# Changes to a minibinder against a PARP catalytic domain-containing protein

The target was a PARP catalytic domain-containing protein from Otophysi.

Target sequence, possibly a single domain: FIMWAEDDLGPPGVPSLESRSEPAEGKVYRMYHGTSRSAAESIMAHGFSQSADGMLGRGVYLSRDLNKASRYPLNLPENQRVVLRVKVNVGRVKKIDRQGHPLQRSWHDHGYDTAWCPPECGMVPSGLEEDCVWDPNRIQVIDVKPKIQDPYVKI

Starting binder sequence: GEEEVRRNTAAVASFRRQLAGTNSVRRLEALRAAVFNLMVRLPQLAKETKDPKEAATNREFVVTLFRILAAVMDKIRRVKEEQRRRAQ

Predicted complex (target, then binder):
Amino acid sequence: FIMWAEDDLGPPGVPSLESRSEPAEGKVYRMYHGTSRSAAESIMAHGFSQSADGMLGRGVYLSRDLNKASRYPLNLPENQRVVLRVKVNVGRVKKIDRQGHPLQRSWHDHGYDTAWCPPECGMVPSGLEEDCVWDPNRIQVIDVKPKIQDPYVKI
Amino acid sequence: GEEEVRRNTAAVASFRRQLAGTNSVRRLEALRAAVFNLMVRLPQLAKETKDPKEAATNREFVVTLFRILAAVMDKIRRVKEEQRRRAQ
């Protein structure tokens, strides 16, 4: 099995332990972004762009859960996916833990820099953690990983 | 400037030669890291320059380096698959 030595790659569909806790204000976290090779090329040349239409509203969608990020984009075969490992200064964090949360799409207007959707809260179909970061300048790419070898596929 | 462009052009050529010249996973991983390290410095320099031609040239290098990085990652995958197959 082959993976980043310092990364947490647990069983598929099981949230990582780190992703179960709310990110602490102002701290820097390792996060992951799964995307296509062409999108990763654009990100490296031009930086991240906000998505306008995600579940948590406008922002850049990331996860602290490597297994989750490794599955994206869902419409591509695994060998055409790229995972970007990033550092993120999360700033002020708002927990959004249910559909219809009053700040679900407006957390940034209320002074938050990152929205955090905890694992297993009923919002994300996979049950895996999601972060939405408003300002792309908070995000620094620190590695581009080859295809992730899943240690549990052979079982 | 022109000297920076020459250095980056030489680095790209060197990376391509290294990619072609090894099937060692350890050497390919080192190559991946070297390509990545150069690739991430160029956008920071582009933000600091006022010259649009220099910024565009740096972005073209980033695209070239990303494509080399992808080729290195593909070769690592192929070599590791071959090693696994031979171990059966």

All structures here were computed rather than measured, and every effect on binding should be read as a prediction.

## Round 1: V62L/L69K

Both changes lay in binder helix 3, where Val62 rested against target Met44 and Ala45, and Leu69 against target Val144. With V62L/L69K, the binder was predicted to bind the target far less readily than its parent, the starting design.

The variant could not be placed on the target with confidence and was discarded. Lysine probably suited the nonpolar Val144 poorly, and the larger leucine may have crowded Met44, but the effects could not be separated.

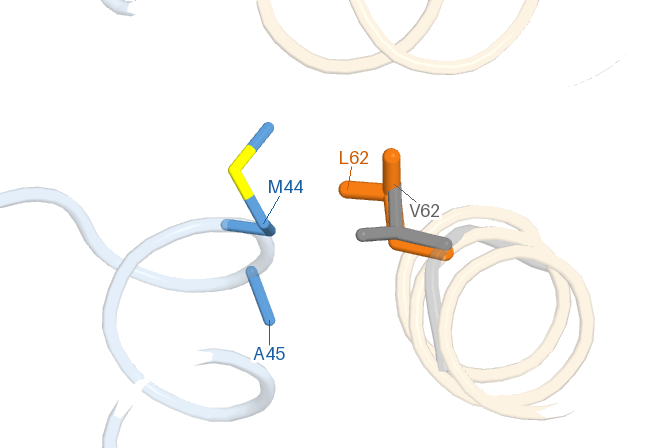
V62L near target Met44 and Ala45, with the variant overlaid on the earlier pose, the old side chain in gray, the new one in orange and target residues in blue. The close-ups each come from a single predicted structure, whose polar contacts are dashed; the text goes by what most predictions agree on, which may be fewer bonds.

## Round 2: F66L/R77A

In binder helix 3, Phe66 lay against Ala40, Glu41 and Met44 of a target helix, while Arg77 only grazed target Lys147. F66L/R77A was predicted to weaken affinity severely.

No reliable binding mode emerged, and the parent was retained. Leucine covers less surface than a phenyl ring, so the change at the well-packed position 66 was the likelier cause, although it was not tested alone.

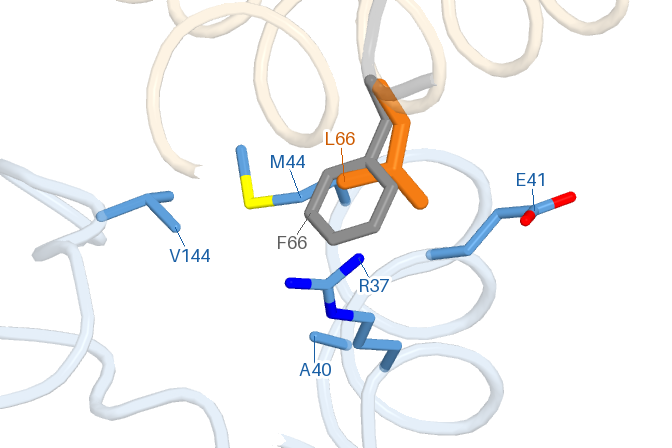
F66L overlaid on the earlier pose, with target Arg37, Ala40, Glu41, Met44 and Val144.

## Round 3: F36Y/K47H

In binder helix 2, Phe36 covered Ile142, Asp143 and Val144 of a target strand, and Lys47 made marginal contact with target Asn137. The binder with F36Y/K47H was expected to bind about as avidly as the parent.

It adopted a different pose, with Tyr36 against target Lys145 and Pro146, and His47 touching and hydrogen-bonding to target Gln140. The new contacts may have compensated for the old ones, so this did not show that tyrosine fitted the original site. Neither change was kept.

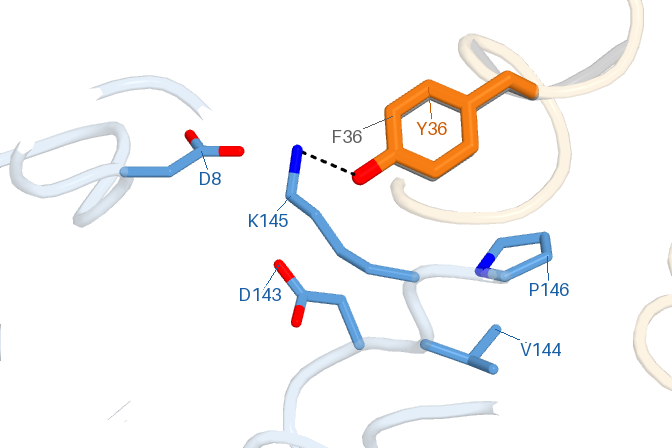
F36Y with the old binder overlaid on the new pose, showing target Asp8 and Asp143 through Pro146.

## Round 4: R32K/R67A

Binder Arg32, in helix 2, formed a salt bridge with target Asp143 and a hydrogen bond to the backbone of target Val144. Binder Arg67, in helix 3, formed a salt bridge with target Glu41. Carrying R32K/R67A, the binder was predicted to bind less readily.

Its placement was uncertain, and the pair was dropped. Alanine cannot form a salt bridge, and lysine keeps the charge but lacks arginine's broad array of hydrogen-bond donors. Either loss could have contributed.

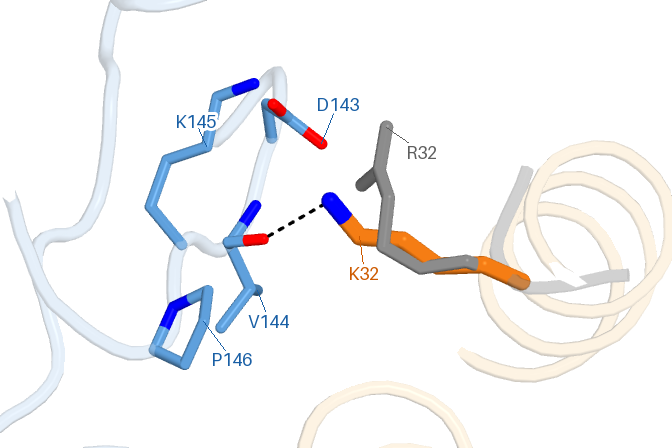
R32K beside target Asp143, Val144, Lys145 and Pro146.

## Round 5: F36Y/M73A

This round changed binder Phe36, on the target strand from Ile142 to Val144, together with Met73 of binder helix 3, which also touched Val144. F36Y/M73A was predicted to reduce affinity sharply.

The model gave no dependable pose, and the parent stayed. F36Y had been tolerated in round 3, which cast suspicion on the loss of methionine's long nonpolar side chain. That round involved another partner change and another pose, however, so the attribution remained tentative.

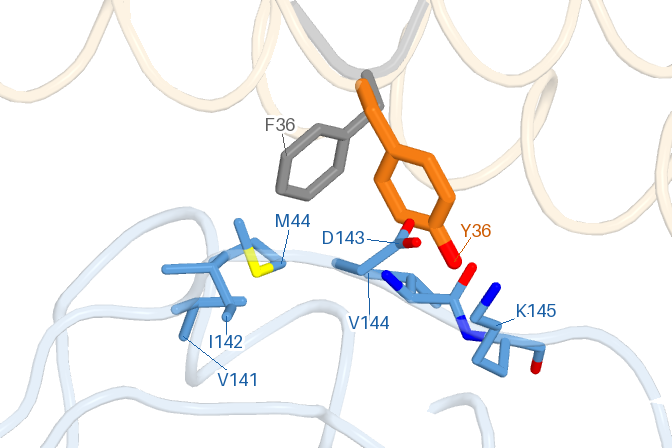
F36Y overlaid on the earlier pose, with target Met44 and Val141 through Lys145.

## Round 6: M39F/R84Y

Met39 of binder helix 2 sat against target Met44, while Arg84 of helix 3 brushed target Gln149 and Lys154. The binder with M39F/R84Y was expected to bind far less avidly than the parent.

No well-defined complex was obtained, and both changes were set aside. A rigid ring may have been unable to fit where flexible methionine met Met44, though an effect of Tyr84 could not be excluded.

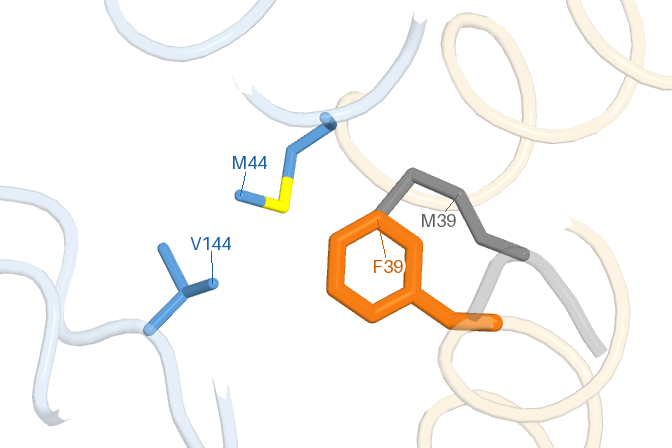
M39F near target Met44 and Val144.

## Round 7: T9I/R77E

Thr9, in binder helix 1, had no consistent contact with the target, and binder Arg77 lay just within reach of target Lys147. With T9I/R77E, the binder was predicted to bind far more readily, and this variant became the parent.

Ile9 also stayed clear of the target and Glu77 only grazed target Pro146, so direct contacts did not explain the gain. Replacing arginine may have relieved repulsion from Lys147, or isoleucine may have stabilized the binder's own fold. Neither change was examined alone.

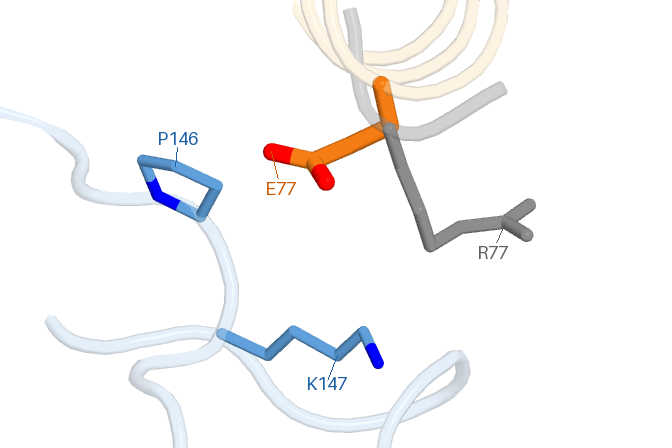
R77E near target Pro146 and Lys147.

## Round 8: V63I

Val63, in binder helix 3, leaned against target Glu41. V63I was predicted to leave affinity essentially unchanged.

Ile63 kept that contact and also reached target Ala45. The slightly larger nonpolar surface apparently offered little beside a charged glutamate, and valine was retained.

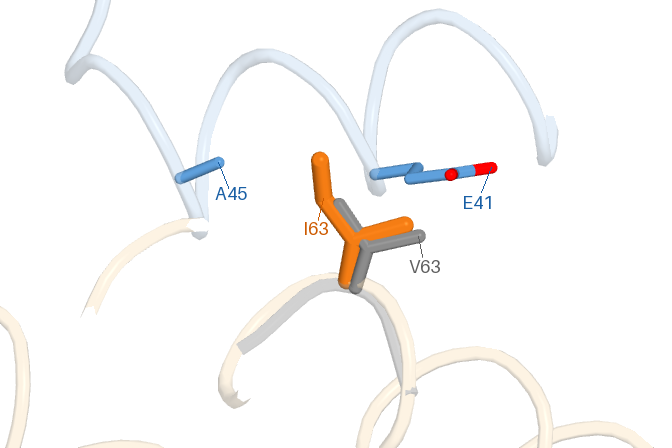
V63I beside target Glu41 and Ala45.

## Round 9: R32N/R59A

In the parent, binder Arg32 formed its salt bridge with target Asp143, and Arg59 of binder helix 3 lay against target Ala45. The binder with R32N/R59A was expected to bind much less avidly than the parent.

Asn32 made no lasting target contact, and Ala59 scarcely reached target Ala45 and His46. Binder Phe66 gained contacts with target Arg37 and Val144, and binder Arg67 with target Glu41, but these evidently did not compensate. The short, neutral replacements probably cost both reach and charge. Both arginines were kept.

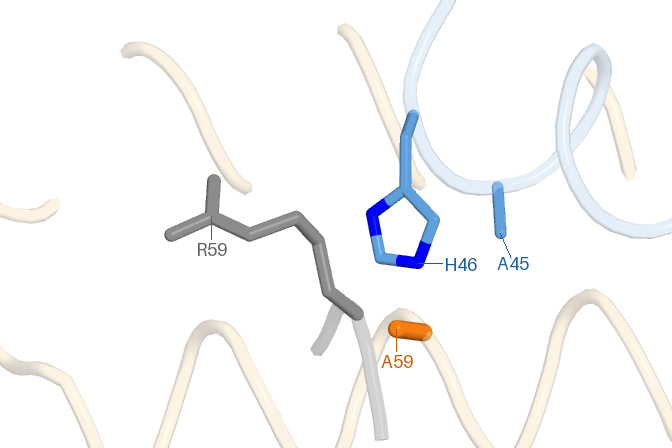
R59A near target Ala45 and His46.

## Round 10: A34R/A70I

Ala34, in binder helix 2, had no regular target contact, while Ala70, in helix 3, only just met target Arg37. A34R/A70I was predicted to improve affinity, and both changes were carried forward.

Ile70 now packed against Arg37, whereas Arg34 remained off the interface. Isoleucine plausibly filled a gap beside the target arginine, whose hydrocarbon stem offers a nonpolar surface. An indirect contribution from Arg34 remained possible.

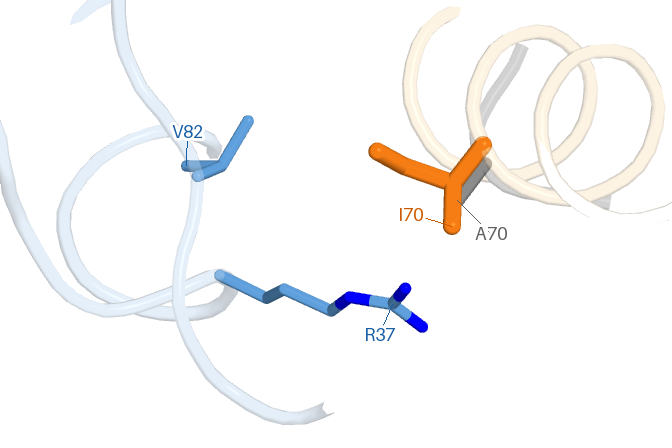
A70I with target Arg37 and Val82.

## Round 11: V63I

V63I was applied to the new parent, in which binder Val63 still touched target Glu41. The binder was predicted to bind about as readily as before.

This time Ile63 rested on target Ala45 instead of Glu41. As in round 8, a little more hydrocarbon seemed to bring no net benefit, and the change was not adopted.

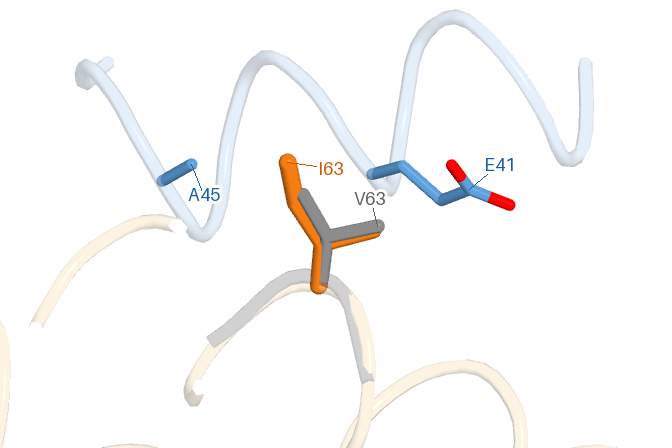
V63I next to target Glu41 and Ala45.

## Round 12: V63I/L69T

Binder Val63 contacted target Glu41, and binder Leu69 contacted target Val144. V63I/L69T was predicted to weaken affinity, and the parent was retained.

Ile63 touched both Glu41 and Ala45 of the target, but Thr69 had no stable target contact. Because V63I alone had been neutral on this parent, L69T was the probable cause. Threonine is shorter and more polar than leucine, and, together with the lysine variant of round 1, it suggested that Val144 was best met by a sizable nonpolar side chain here.

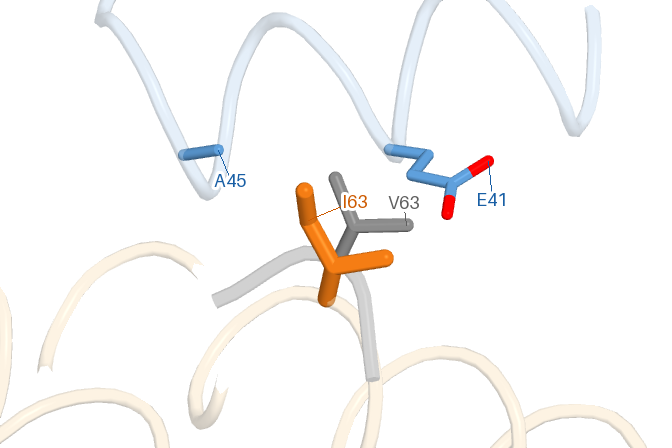
V63I from the paired variant, with target Glu41 and Ala45.

## Round 13: V63R

Binder Val63, which offered target Glu41 only a nonpolar contact, was replaced with arginine. The binder with V63R was expected to bind more avidly than the parent, and it became the new parent.

Arg63 lay along target Glu41 and Ala45, formed a salt bridge with Glu41 and hydrogen-bonded to target His46. Binder Arg67 also gained packing against Glu41. Isoleucine had reached Glu41 and Ala45 without benefit, so the gain probably came from placing a long, positively charged side chain beside the glutamate.

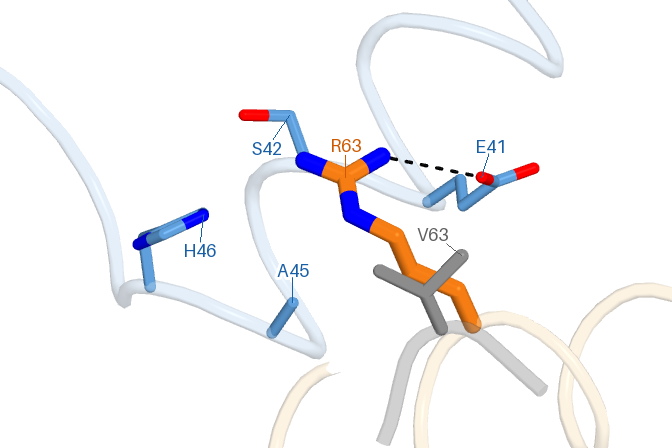
V63R with target Glu41, Ser42, Ala45 and His46.

## Round 14: M39L/M73F

Binder Met39 touched target Met44, and binder Met73 spanned target Val144 and Pro146. With M39L/M73F, the binder was predicted to bind less readily, and the pair was discarded.

Leu39 still met Met44, but Phe73 kept only the Pro146 contact. Binder Arg32 also lost its salt bridge with target Asp143, and binder Phe36 lost contact with target Val141. The less flexible replacements may have shifted the binder along the target strand, although neither could be singled out.

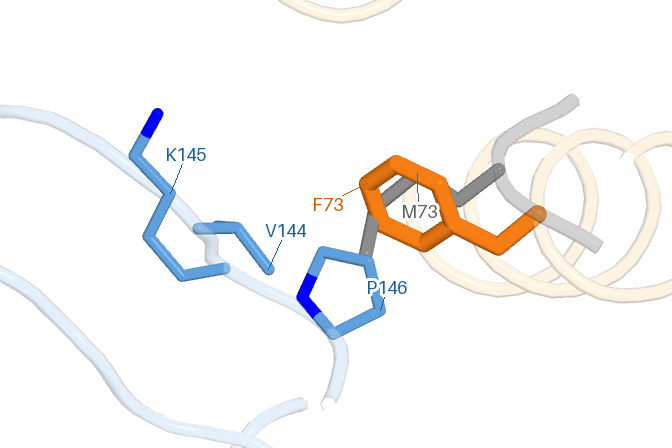
M73F near target Val144, Lys145 and Pro146.

## Round 15: F36Q/K80R

Binder Phe36 covered the target strand from Val141 to Val144, while Lys80, in binder helix 3, made no persistent target contact. F36Q/K80R was predicted to leave affinity about the same.

Gln36 rested on target Asp143 and hydrogen-bonded to the Val144 backbone, and Arg80 brushed target Lys147 and Ile148. Binder Arg32 exchanged its Asp143 salt bridge for contact with target Pro146. Glutamine's amide suits an exposed strand backbone, and its hydrogen bond may have offset the lost contacts. Neither change was kept.

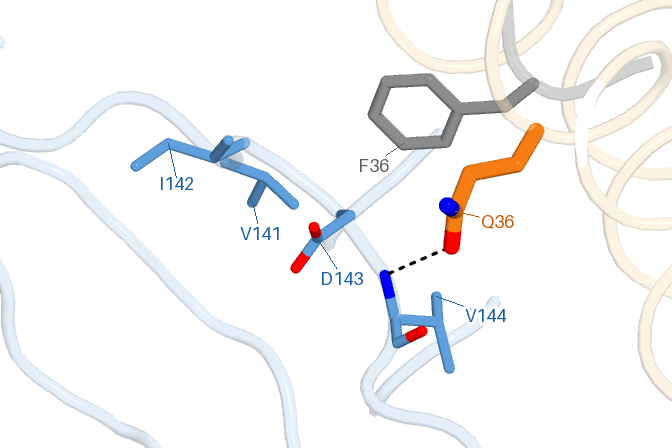
F36Q beside target Val141, Ile142, Asp143 and Val144.

## Round 16: R63K

Binder Arg63 packed against target Glu41 and Ala45, with a salt bridge to Glu41 and a hydrogen bond to His46. The binder with R63K was expected to bind about as avidly as the parent.

Lys63 preserved the packing but showed neither polar interaction, and binder Phe36 lost contact with target Val141. This suggested that length and positive charge near Glu41 mattered more than arginine's specific bonds. Arginine was retained.

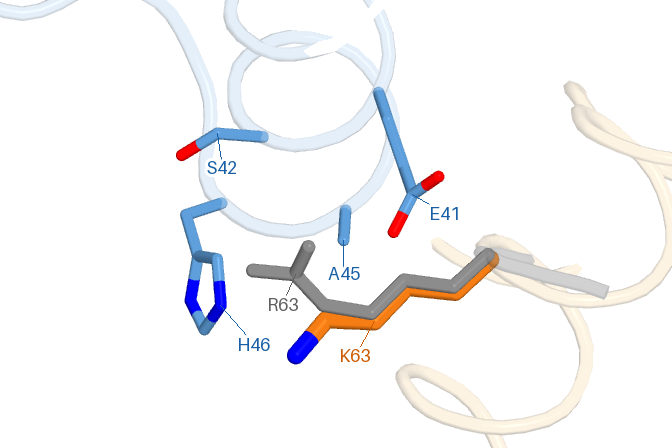
R63K with target Glu41, Ser42, Ala45 and His46.

## Round 17: E77Q/K80Q

Neither Glu77 nor Lys80 of the binder touched the target consistently in this parent. With E77Q/K80Q, the binder was predicted to bind about as readily as before, and the parent stayed.

Gln77 grazed target Lys147, Gln80 remained off the interface, and binder Phe66 lost contact with target Val144. A negative charge at position 77 thus appeared dispensable, at least when Lys80 was also neutralized. Any benefit from that position in round 7 may have come from removing arginine.

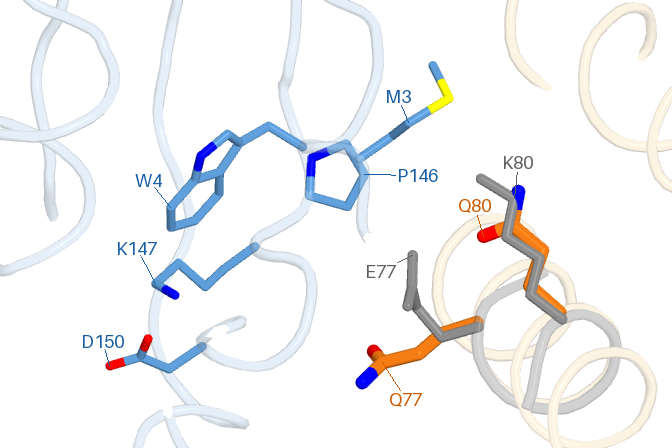
E77Q and K80Q with target Met3, Trp4, Pro146, Lys147 and Asp150.

## Final design and what the predictions favored

The best design arose in round 13 and carried T9I/A34R/V63R/A70I/R77E. It was predicted to bind far more strongly than the starting binder, with a confidently modeled interface.

Final sequence: GEEEVRRNIAAVASFRRQLAGTNSVRRLEALRARVFNLMVRLPQLAKETKDPKEAATNREFVRTLFRILIAVMDKIERVKEEQRRRAQ

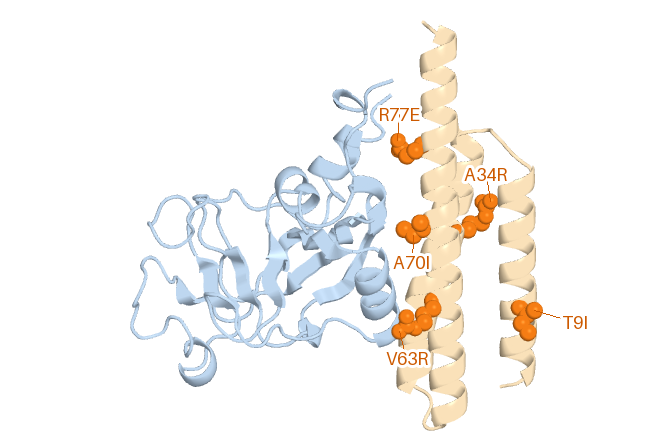
The final complex, with the target in pale blue, the binder in pale orange and side chains that differ from the start as orange spheres.

The predictions favored a binder whose helices 2 and 3 laid nonpolar side chains across the target's Met44 helix and Val144 strand. Binder Met39 and Val62 met Met44, Leu69 and Met73 met Val144, and Phe66 bridged the two. Position 36 covered the strand with phenylalanine, although a hydrogen-bonding glutamine was tolerated.

Around this core, the models favored long, complementary side chains: binder Arg32 at target Asp143, Arg67 and either arginine or lysine at position 63 beside target Glu41, and Arg59 over target Ala45 and His46. Target Arg37 was met by nonpolar Ile70 and a salt bridge from Asp74, a position never varied. Ile9 and Glu77 together accompanied the large predicted gain, for reasons the contacts left open.

The predictions argued against short or polar residues at binder position 69, and gave no reward for isoleucine at 63. They also disfavored shrinking Phe66 or Met73, placing aromatic rings at 39 or 73, and replacing the arginines at 32, 59 and 67, though these cautions all rested on paired changes.